The target is a YecA family protein from sulfur-oxidizing symbionts.

Target sequence: MTDTLEYQTINDVLERAELELDASQAHGLVCGLICGDFPSSLQHLNQELMGGMDENDSLTQECRRMLTQMHGITKDLMDDVELRFHLLLPDDPEEMPARAKGIVDWCQGFLFGYGINAGEQHKHLSTDALGALEDISEFTRMDLAEFEHLDEEDQESLQDLEEYLRMATLMIYGDIAAQQEEPDNEEELH

Starting binder sequence: MLERVRRRFKSFLEDTGYPYLQRVARLHGADQEIARRYYERAMAAKGIYEAVRLMLEMIRRVSQ

The predicted pose of the binder on its target:
């Protein structure tokens, strides 16, 4: 029913389940897993975040339901022809250091999920997609101190970075999805 | 870093983004000229945010 992701709601569920990641990192992980291999991505998401937890615990059950919903909503947004996919970042745009940290956390999650889930299709990524992965790797090493004194130029740069990551994710996803589904001339409209 | 990222994004626009706009225009029965105009405007944009907004504007315009 819900077709949007809300940062604080997701972050609160993660905290109640005592997981050591924020909502941005979780969303990055979901995106990376989907890009790597969608068919196995939900299973691996649950295994990586929920493995070893008490399945009878109500907070664990709540978290599993949230992760399942986040995974499904994210997949639908990645398939959306109107490009409605967005990175899940802290909500307050005036909290630019928090958003910058969210970007780093998202990139860390993405690389981890992609790294554990991508297989042979990785070899066939376009030059642009490979470059995007290199950029995402470089962003995990950004010095967040550079964003402590945010002027207007820094805010524009962060906005560009966020939009780049949004489009780069969709490009990587498109390359992998094309390889997993041999196009029939009439069946694919990706 | 930002300048390199902006250059890679423009490569992405040329290699993947423009063909995508062409496909969206074709899907909605729009003249291919609209895809070319928005692509050229996006390539001329100063930053990535502006370029993406132009792409979304075209998509919205042809989808109505």
């Amino acid at each position: 029913m819900t077709d949007t992701l809300e940062y604080q709601t997701i972050n609160d569920v993660l905290e109640r389940a005592e997981l050591e990641l924020d909502a941005s990192q979780a969303h990055g992980l979901v995106c990376g897993l989907i890009c790597g291999d969608f068919p196995s991505s939900l299973q691996h998401l649950n295994q990586e975040l929920m493995g070893g937890m008490d399945e009878n615990d109500s907070l664990t059950q709540e978290c599993r339901r949230m992760l399942t919903q986040m995974h499904g909503i994210t997949k639908d947004l990645m398939d959306d022809v109107e490009l409605r996919f967005h990175l899940l970042l802290p909500d307050d745009p005036e909290e630019m250091p928090a958003r910058a940290k969210g970007i780093v956390d998202w990139c860390q999650g993405f690389l981890f999920g992609y790294g554990i889930n991508a297989g042979e299709q990785h070899k066939h990524l376009s030059t642009d997609a490979l470059g995007a992965l290199e950029d995402i790797s470089e962003f995990t090493r950004m010095d967040l101190a550079e964003f402590e004194h945010l002027d207007e130029e820094d805010q524009e740069s962060l906005q560009d970075l966020e939009e780049y990551l949004r489009m780069a994710t969709l490009m990587i996803y498109g390359d992998i999805a094309a390889q997993q589904e041999e196009p029939d001339n009439e069946e694919e409209l990706h | 870093m930002l300048e390199r990222v902006r250059r890679r994004f423009k490569s992405f626009l040329e290699d993947t983004g423009y063909p995508y706009l062409q496909r969206v225009a074709r899907l909605h029965g729009a003249d291919q000229e609209i895809a070319r105009r928005y692509y050229e405007r996006a390539m001329a944009a100063k930053g990535i945010y502006e370029a993406v907004r132009l792409m979304l504007e075209m998509i919205r315009r042809v989808s109505q």

All structures and effects on binding described here come from computation rather than experiment.

## Mutant 1: D15N/I48M

The starting design served as the first baseline. In its first helix, D15 lay near the like charge of target D128. In its third helix, I48 rested against target D160, E163 and Y164 and made a backbone hydrogen bond to D160. With D15N/I48M, predicted affinity fell.

N15 hydrogen-bonded to target D128, and M48 kept the contacts with D160 and Y164 but not E163. Binder K46 gained a salt bridge to target E156, while binder R6 lost its bridge to D160 and binder F9 parted from M167. The longer, more flexible methionine may have unsettled its neighbors, although neither substitution was tested alone. The pair was not kept.

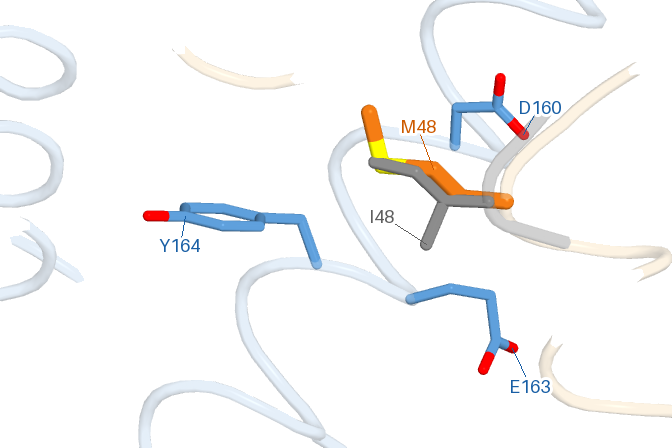
The I48M substitution, with the old side chain in gray, the new one in orange and target D160, E163 and Y164 in blue. Each close-up shows one of several predicted models, with close polar atoms joined by dashes; the discussion ignores those that don't recur across predictions.

## Mutant 2: I48R

I48R placed a long, positively charged side chain where the binder's isoleucine had met target D160, E163 and Y164. This mutant was a far poorer predicted binder, and the baseline stood.

No reliable bound arrangement was obtained, so the arginine's contacts were unknown. Nearby acids might seem to invite a positive charge, but the isoleucine probably served as a compact nonpolar wedge against the tyrosine and the carbon portions of those acids, a role that arginine would fill poorly.

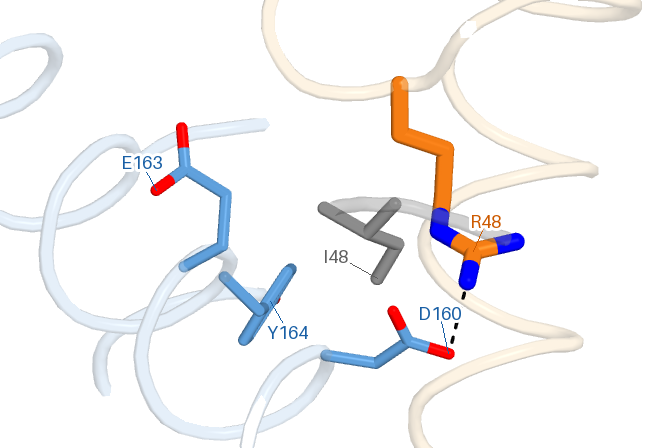
I48R beside target D160, E163 and Y164.

## Mutant 3: R37S

R37, in the binder's second helix, had no lasting contact with the target. Shortening it to serine was predicted to be harmless, but brought no advantage and was not adopted.

S37 also made no stable contact. The position apparently lay far enough from the interface for the loss of size and charge to matter little.

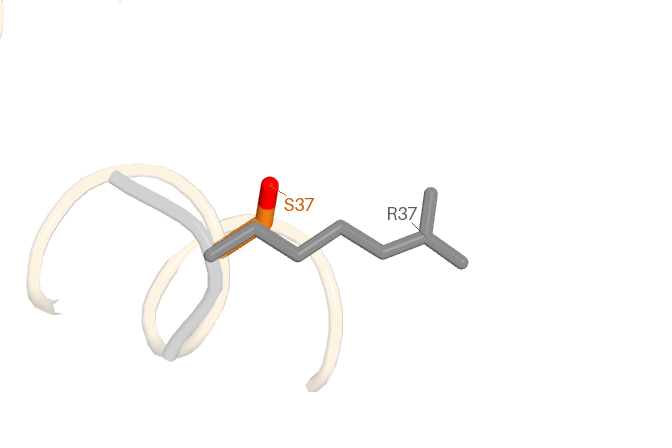
R37S, with no target residue near enough to be drawn.

## Mutant 4: R6E/Y49R

Binder R6, in the first helix, formed a salt bridge with target D160. Binder Y49, in the third, lay against target Q159 and E163 and made a backbone hydrogen bond to D160. The combination R6E/Y49R was predicted to be harmful and was set aside.

R49 retained the tyrosine's contacts, adding a hydrogen bond to Q159 and packing against D160. E6, however, brought a negative charge close to D160, and binder I48 lost its backbone hydrogen bond to that residue. Repulsion in place of attraction was a plausible cause, though a cost from Y49R could not be excluded.

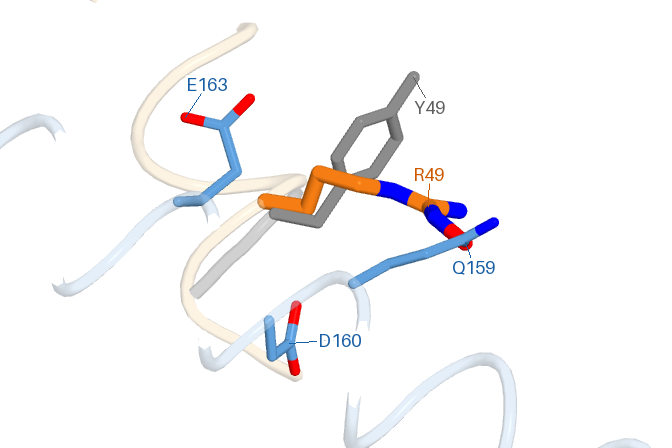
Y49R with target Q159, D160 and E163.

## Mutant 5: F12D

F12, in the binder's first helix, leaned on target M171. When F12D exchanged its aromatic ring for a short acidic side chain, predicted affinity fell sharply, and the baseline was retained.

The mutant could not be placed on the target with confidence. Aspartate presumably gave up the nonpolar contact with methionine and introduced a charge that would be costly to bury, particularly near target D128.

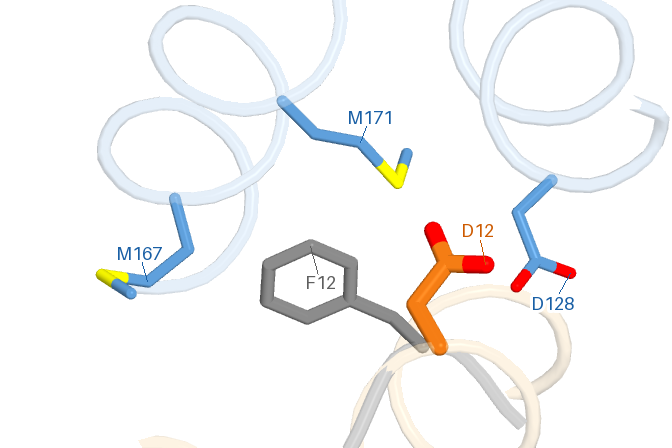
F12D laid onto the earlier design's pose, with target D128, M167 and M171.

## Mutant 6: R8V

Binder R8 reached from the first helix to lie along target G131 and D135, hydrogen-bonding to the G131 backbone and forming a salt bridge with D135. Its replacement by valine gave a much poorer predicted binder, which was dropped.

The modelled complex was too uncertain to show new contacts. Valine has neither the reach nor the charged, hydrogen-bonding tip of arginine, so it probably could not replace either polar interaction. Its weaker preference for helices may have added to the cost.

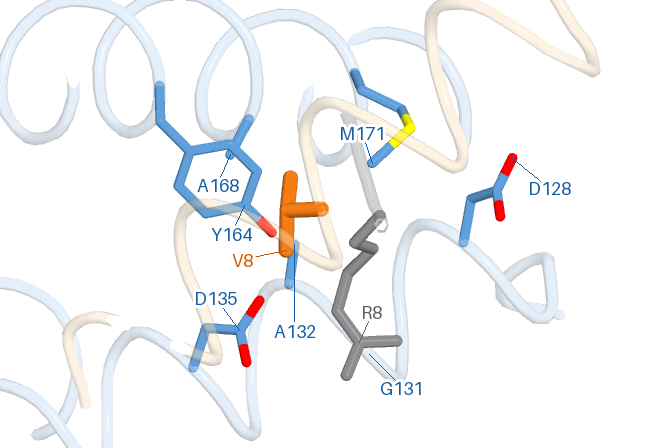
R8V superimposed on the earlier design's pose, among target D128, G131, A132, D135, Y164, A168 and M171.

## Mutant 7: R6H/I48H

R6H/I48H put histidine in place of both the binder arginine that paired with target D160 and the isoleucine that sat against target D160, E163 and Y164. Predicted affinity decreased greatly, and neither substitution was carried forward.

No dependable binding geometry emerged. Histidine is mostly uncharged at neutral pH, making it a weak stand-in for arginine, and its flat, polar ring differs markedly from isoleucine. The result was consistent with the dislike of polarity at position 48 suggested by I48R, but either histidine could have contributed.

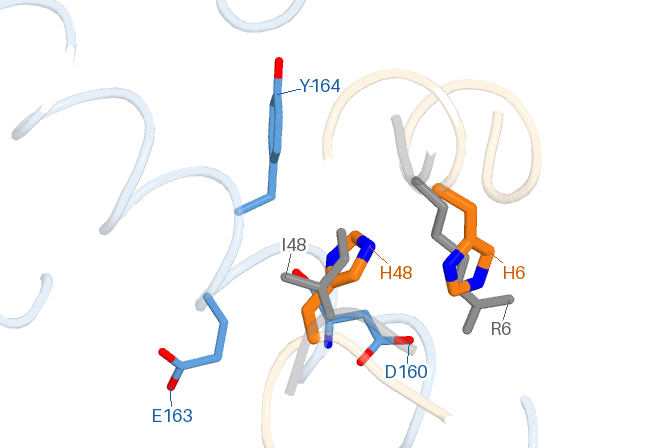
R6H and I48H near target D160, E163 and Y164.

## Mutant 8: F12M

F12M replaced the binder's rigid ring, which touched target M171, with a flexible nonpolar chain. Predicted affinity rose, and this mutant became the baseline.

M12 kept the contact with M171, extended its packing to target D128, Y164, M167 and A168, and made a backbone hydrogen bond to D128. Methionine probably bent into a largely hydrophobic recess that phenylalanine fitted less well. Together with F12D, this suggested that the site favored a side chain that was both nonpolar and adaptable in shape.

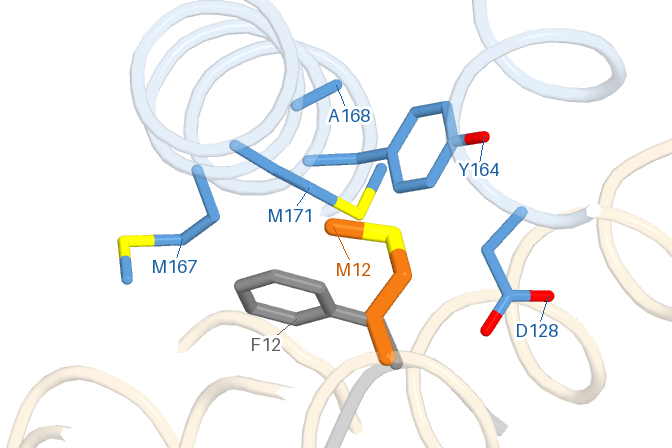
F12M among target D128, Y164, M167, A168 and M171.

## Mutant 9: L2M

Near the start of the binder's first helix, L2 rested on target S157. Substituting methionine for this branched residue produced a better predicted binder, so L2M joined F12M in the baseline.

M2 still touched S157, while binder M1 lost a contact with target E138. The unbranched chain may have settled more comfortably on the surface, but the contacts themselves did not explain the gain.

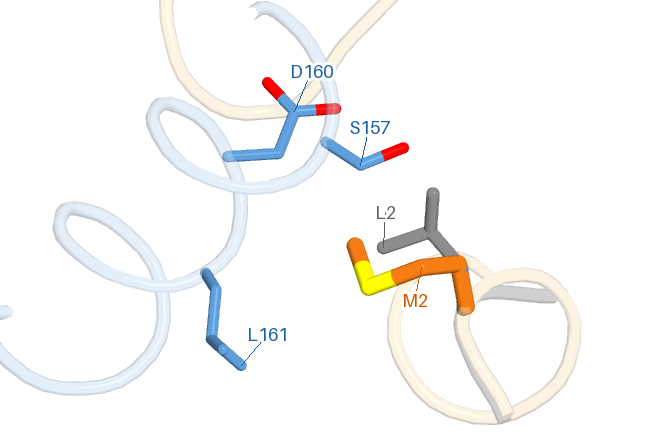
L2M alongside target S157, D160 and L161.

## Mutant 10: D15P

Binder D15 still sat close to the negative charge of target D128. D15P, which removed the acid by putting proline in the first helix, was predicted to be very harmful and was not retained.

P15 had no persistent contact with the target. Binder R8 lost its hydrogen bond to the target G131 backbone, and binder M12 lost both its backbone hydrogen bond to D128 and its packing against A168, although binder Y20 gained packing against target V81. Proline lacks the amide hydrogen needed within a helix, so it likely distorted the segment carrying R8 and M12, outweighing any relief from repulsion.

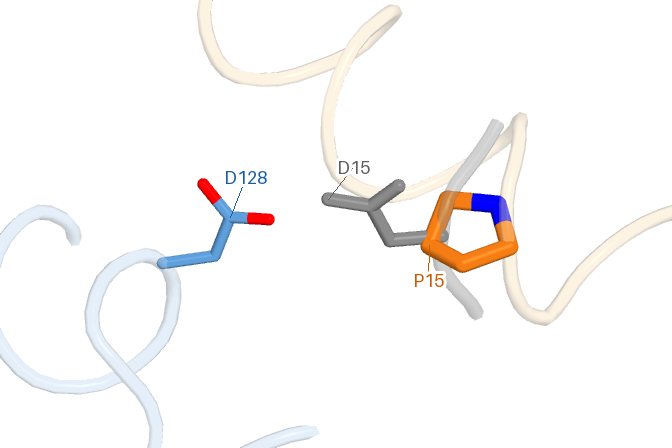
D15P next to target D128.

## Mutant 11: M2F

M2F introduced an aromatic ring where the binder's methionine lay against target S157. Predicted affinity decreased, and M2 stayed in the baseline.

F2 touched target L161 as well as S157, but the salt bridge between binder R6 and target D160 disappeared. The bulky ring may have shifted this end of the helix, so that the added local packing came at the expense of the overall fit.

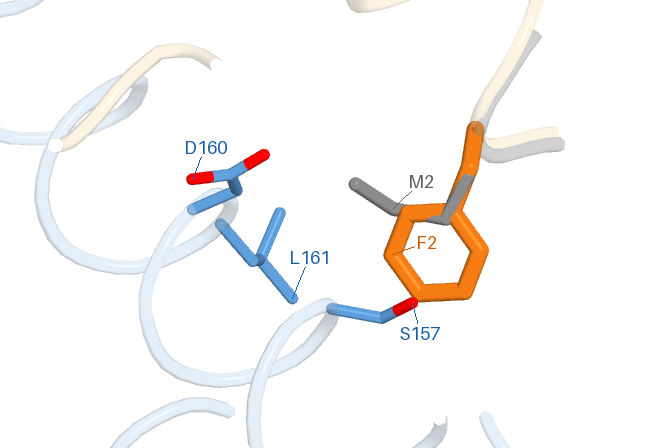
M2F with target S157, D160 and L161.

## Mutant 12: D15N/L56E

D15N/L56E neutralized the binder aspartate near target D128 and put an acid in the third helix, where L56 had contacted target L83. Predicted affinity increased, and both substitutions entered the baseline.

N15 hydrogen-bonded to D128, and E56 formed a salt bridge with target R166. Binder R53 gained a bridge to target E163, and binder M1 and Y20 gained packing against target E138 and V81, respectively. Losses included the packing of binder R8 against D135 and the backbone hydrogen bond between binder M12 and D128.

Better charge complementarity was the likely reason, since a repulsion was removed and new ion pairs formed. D15N had also been part of the poorer predicted binder D15N/I48M, however, and without single mutants the credit could not be divided.

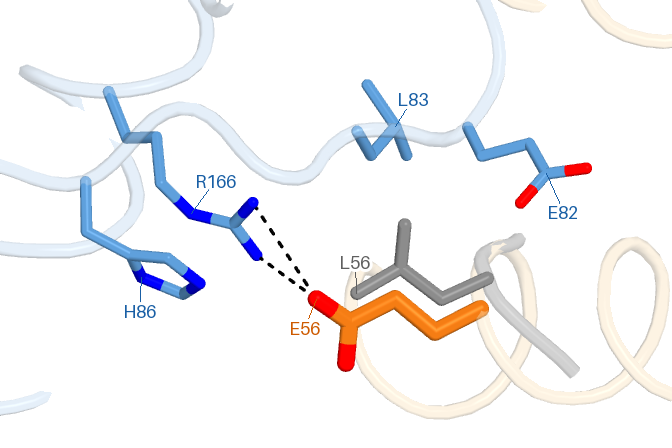
L56E near target E82, L83, H86 and R166.

## Mutant 13: R6Y/G47E

Binder R6 was paired with target D160, which binder G47, in the loop before the third helix, only grazed. R6Y/G47E left predicted affinity about the same, and the baseline did not change.

Y6 lay against D160 and hydrogen-bonded to it, whereas E47 approached the like charge of target E156. Binder R8 gained contact with target A132, and binder M2 left S157. Binder R53 lost its bridge to E163 but also escaped the positive charge of target R166. These gains and losses may have cancelled. At least in this combination, a salt bridge from position 6 was dispensable.

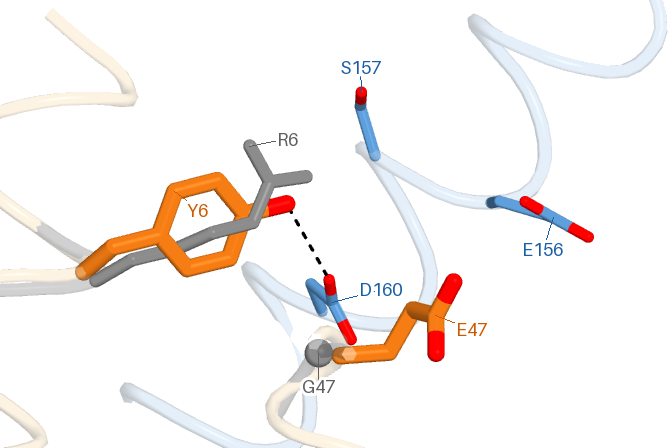
R6Y and G47E with target E156, S157 and D160.

## Mutant 14: R4N

R4, in the binder's first helix, formed salt bridges with target D135 and E138. Replacing it with the short, neutral asparagine was predicted to be harmless, though not helpful, and R4 was kept.

N4 made no lasting target contact, while binder R8 regained its packing against D135. The lost bridges may have been worth little because they were exposed to water, or R8 may have compensated. The contrast with R8V suggested that arginines sharing an acidic partner can differ greatly in importance.

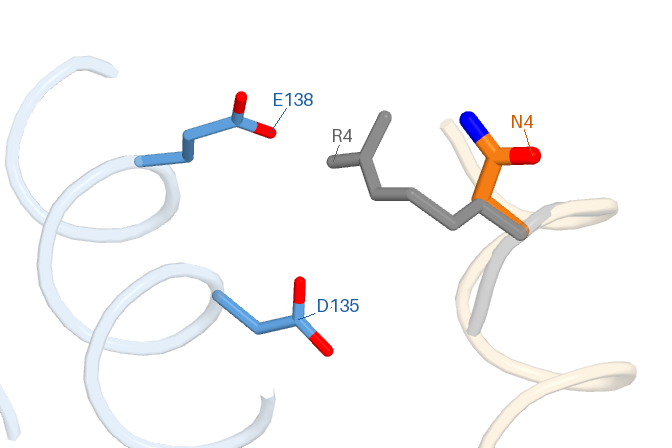
R4N opposite target D135 and E138.

## Mutant 15: R4K

R4K preserved the positive charge with which binder R4 engaged target D135 and E138. Predicted affinity was essentially unchanged, and the substitution was not adopted.

K4 maintained the salt bridges, binder R8 again packed against D135, and binder M1 lost contact with E138. Since arginine, lysine and asparagine all fared alike, charge at this position probably contributed little.

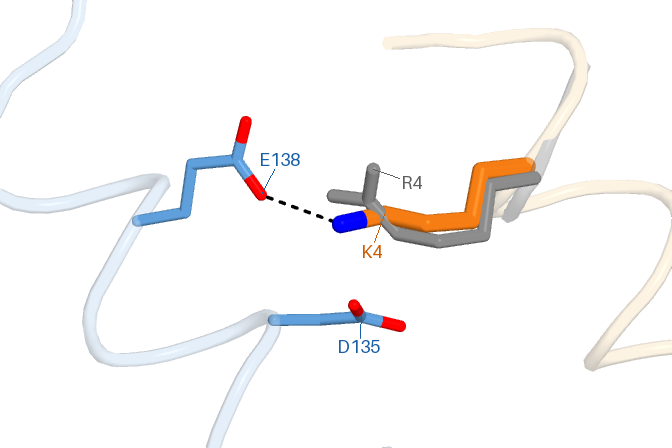
R4K beside target D135 and E138.

## The resulting design

The best design was mutant 12, which carried L2M/F12M/D15N/L56E relative to the start. It was a far better predicted binder than the starting design, and its interface was modelled with confidence.

Final binder sequence: MMERVRRRFKSMLENTGYPYLQRVARLHGADQEIARRYYERAMAAKGIYEAVRLMEEMIRRVSQ

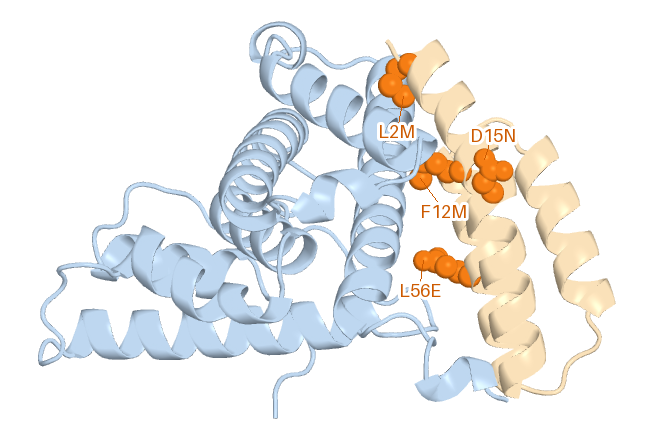
The whole final complex, with the target in pale blue, the binder in pale orange and the side chains that differ from the start as orange spheres.

## What the target favored

The predictions favored a binder whose first and third helices laid well-fitted nonpolar side chains over target Y164, M167, A168 and M171. Flexible methionine was the best residue tried at binder position 12, and no mutant that replaced the compact I48 matched its baseline. Binder V5, F9 and V52 completed this packing, while Y20 and I59 met target L83, though none of these was varied. At binder position 2, methionine was preferred to both leucine and phenylalanine.

Around this core, the predictions favored polar groups matched to a mostly acidic surface. Binder position 8 called for arginine rather than valine, to reach target G131 and D135. A neutral hydrogen-bonding residue at binder position 15, facing target D128, was favored in combination with an acid at position 56, facing target R166. Binder position 6 appeared to suit a partner for target D160, either arginine or, alongside G47E, tyrosine, whereas positions 4 and 37 tolerated the substitutions tried.

The predictions argued most strongly against aspartate at binder position 12, arginine at 48, a short nonpolar residue at 8 and proline at 15. On the less direct evidence of double mutants, they also discouraged an acid facing target D160 and histidines together at positions 6 and 48.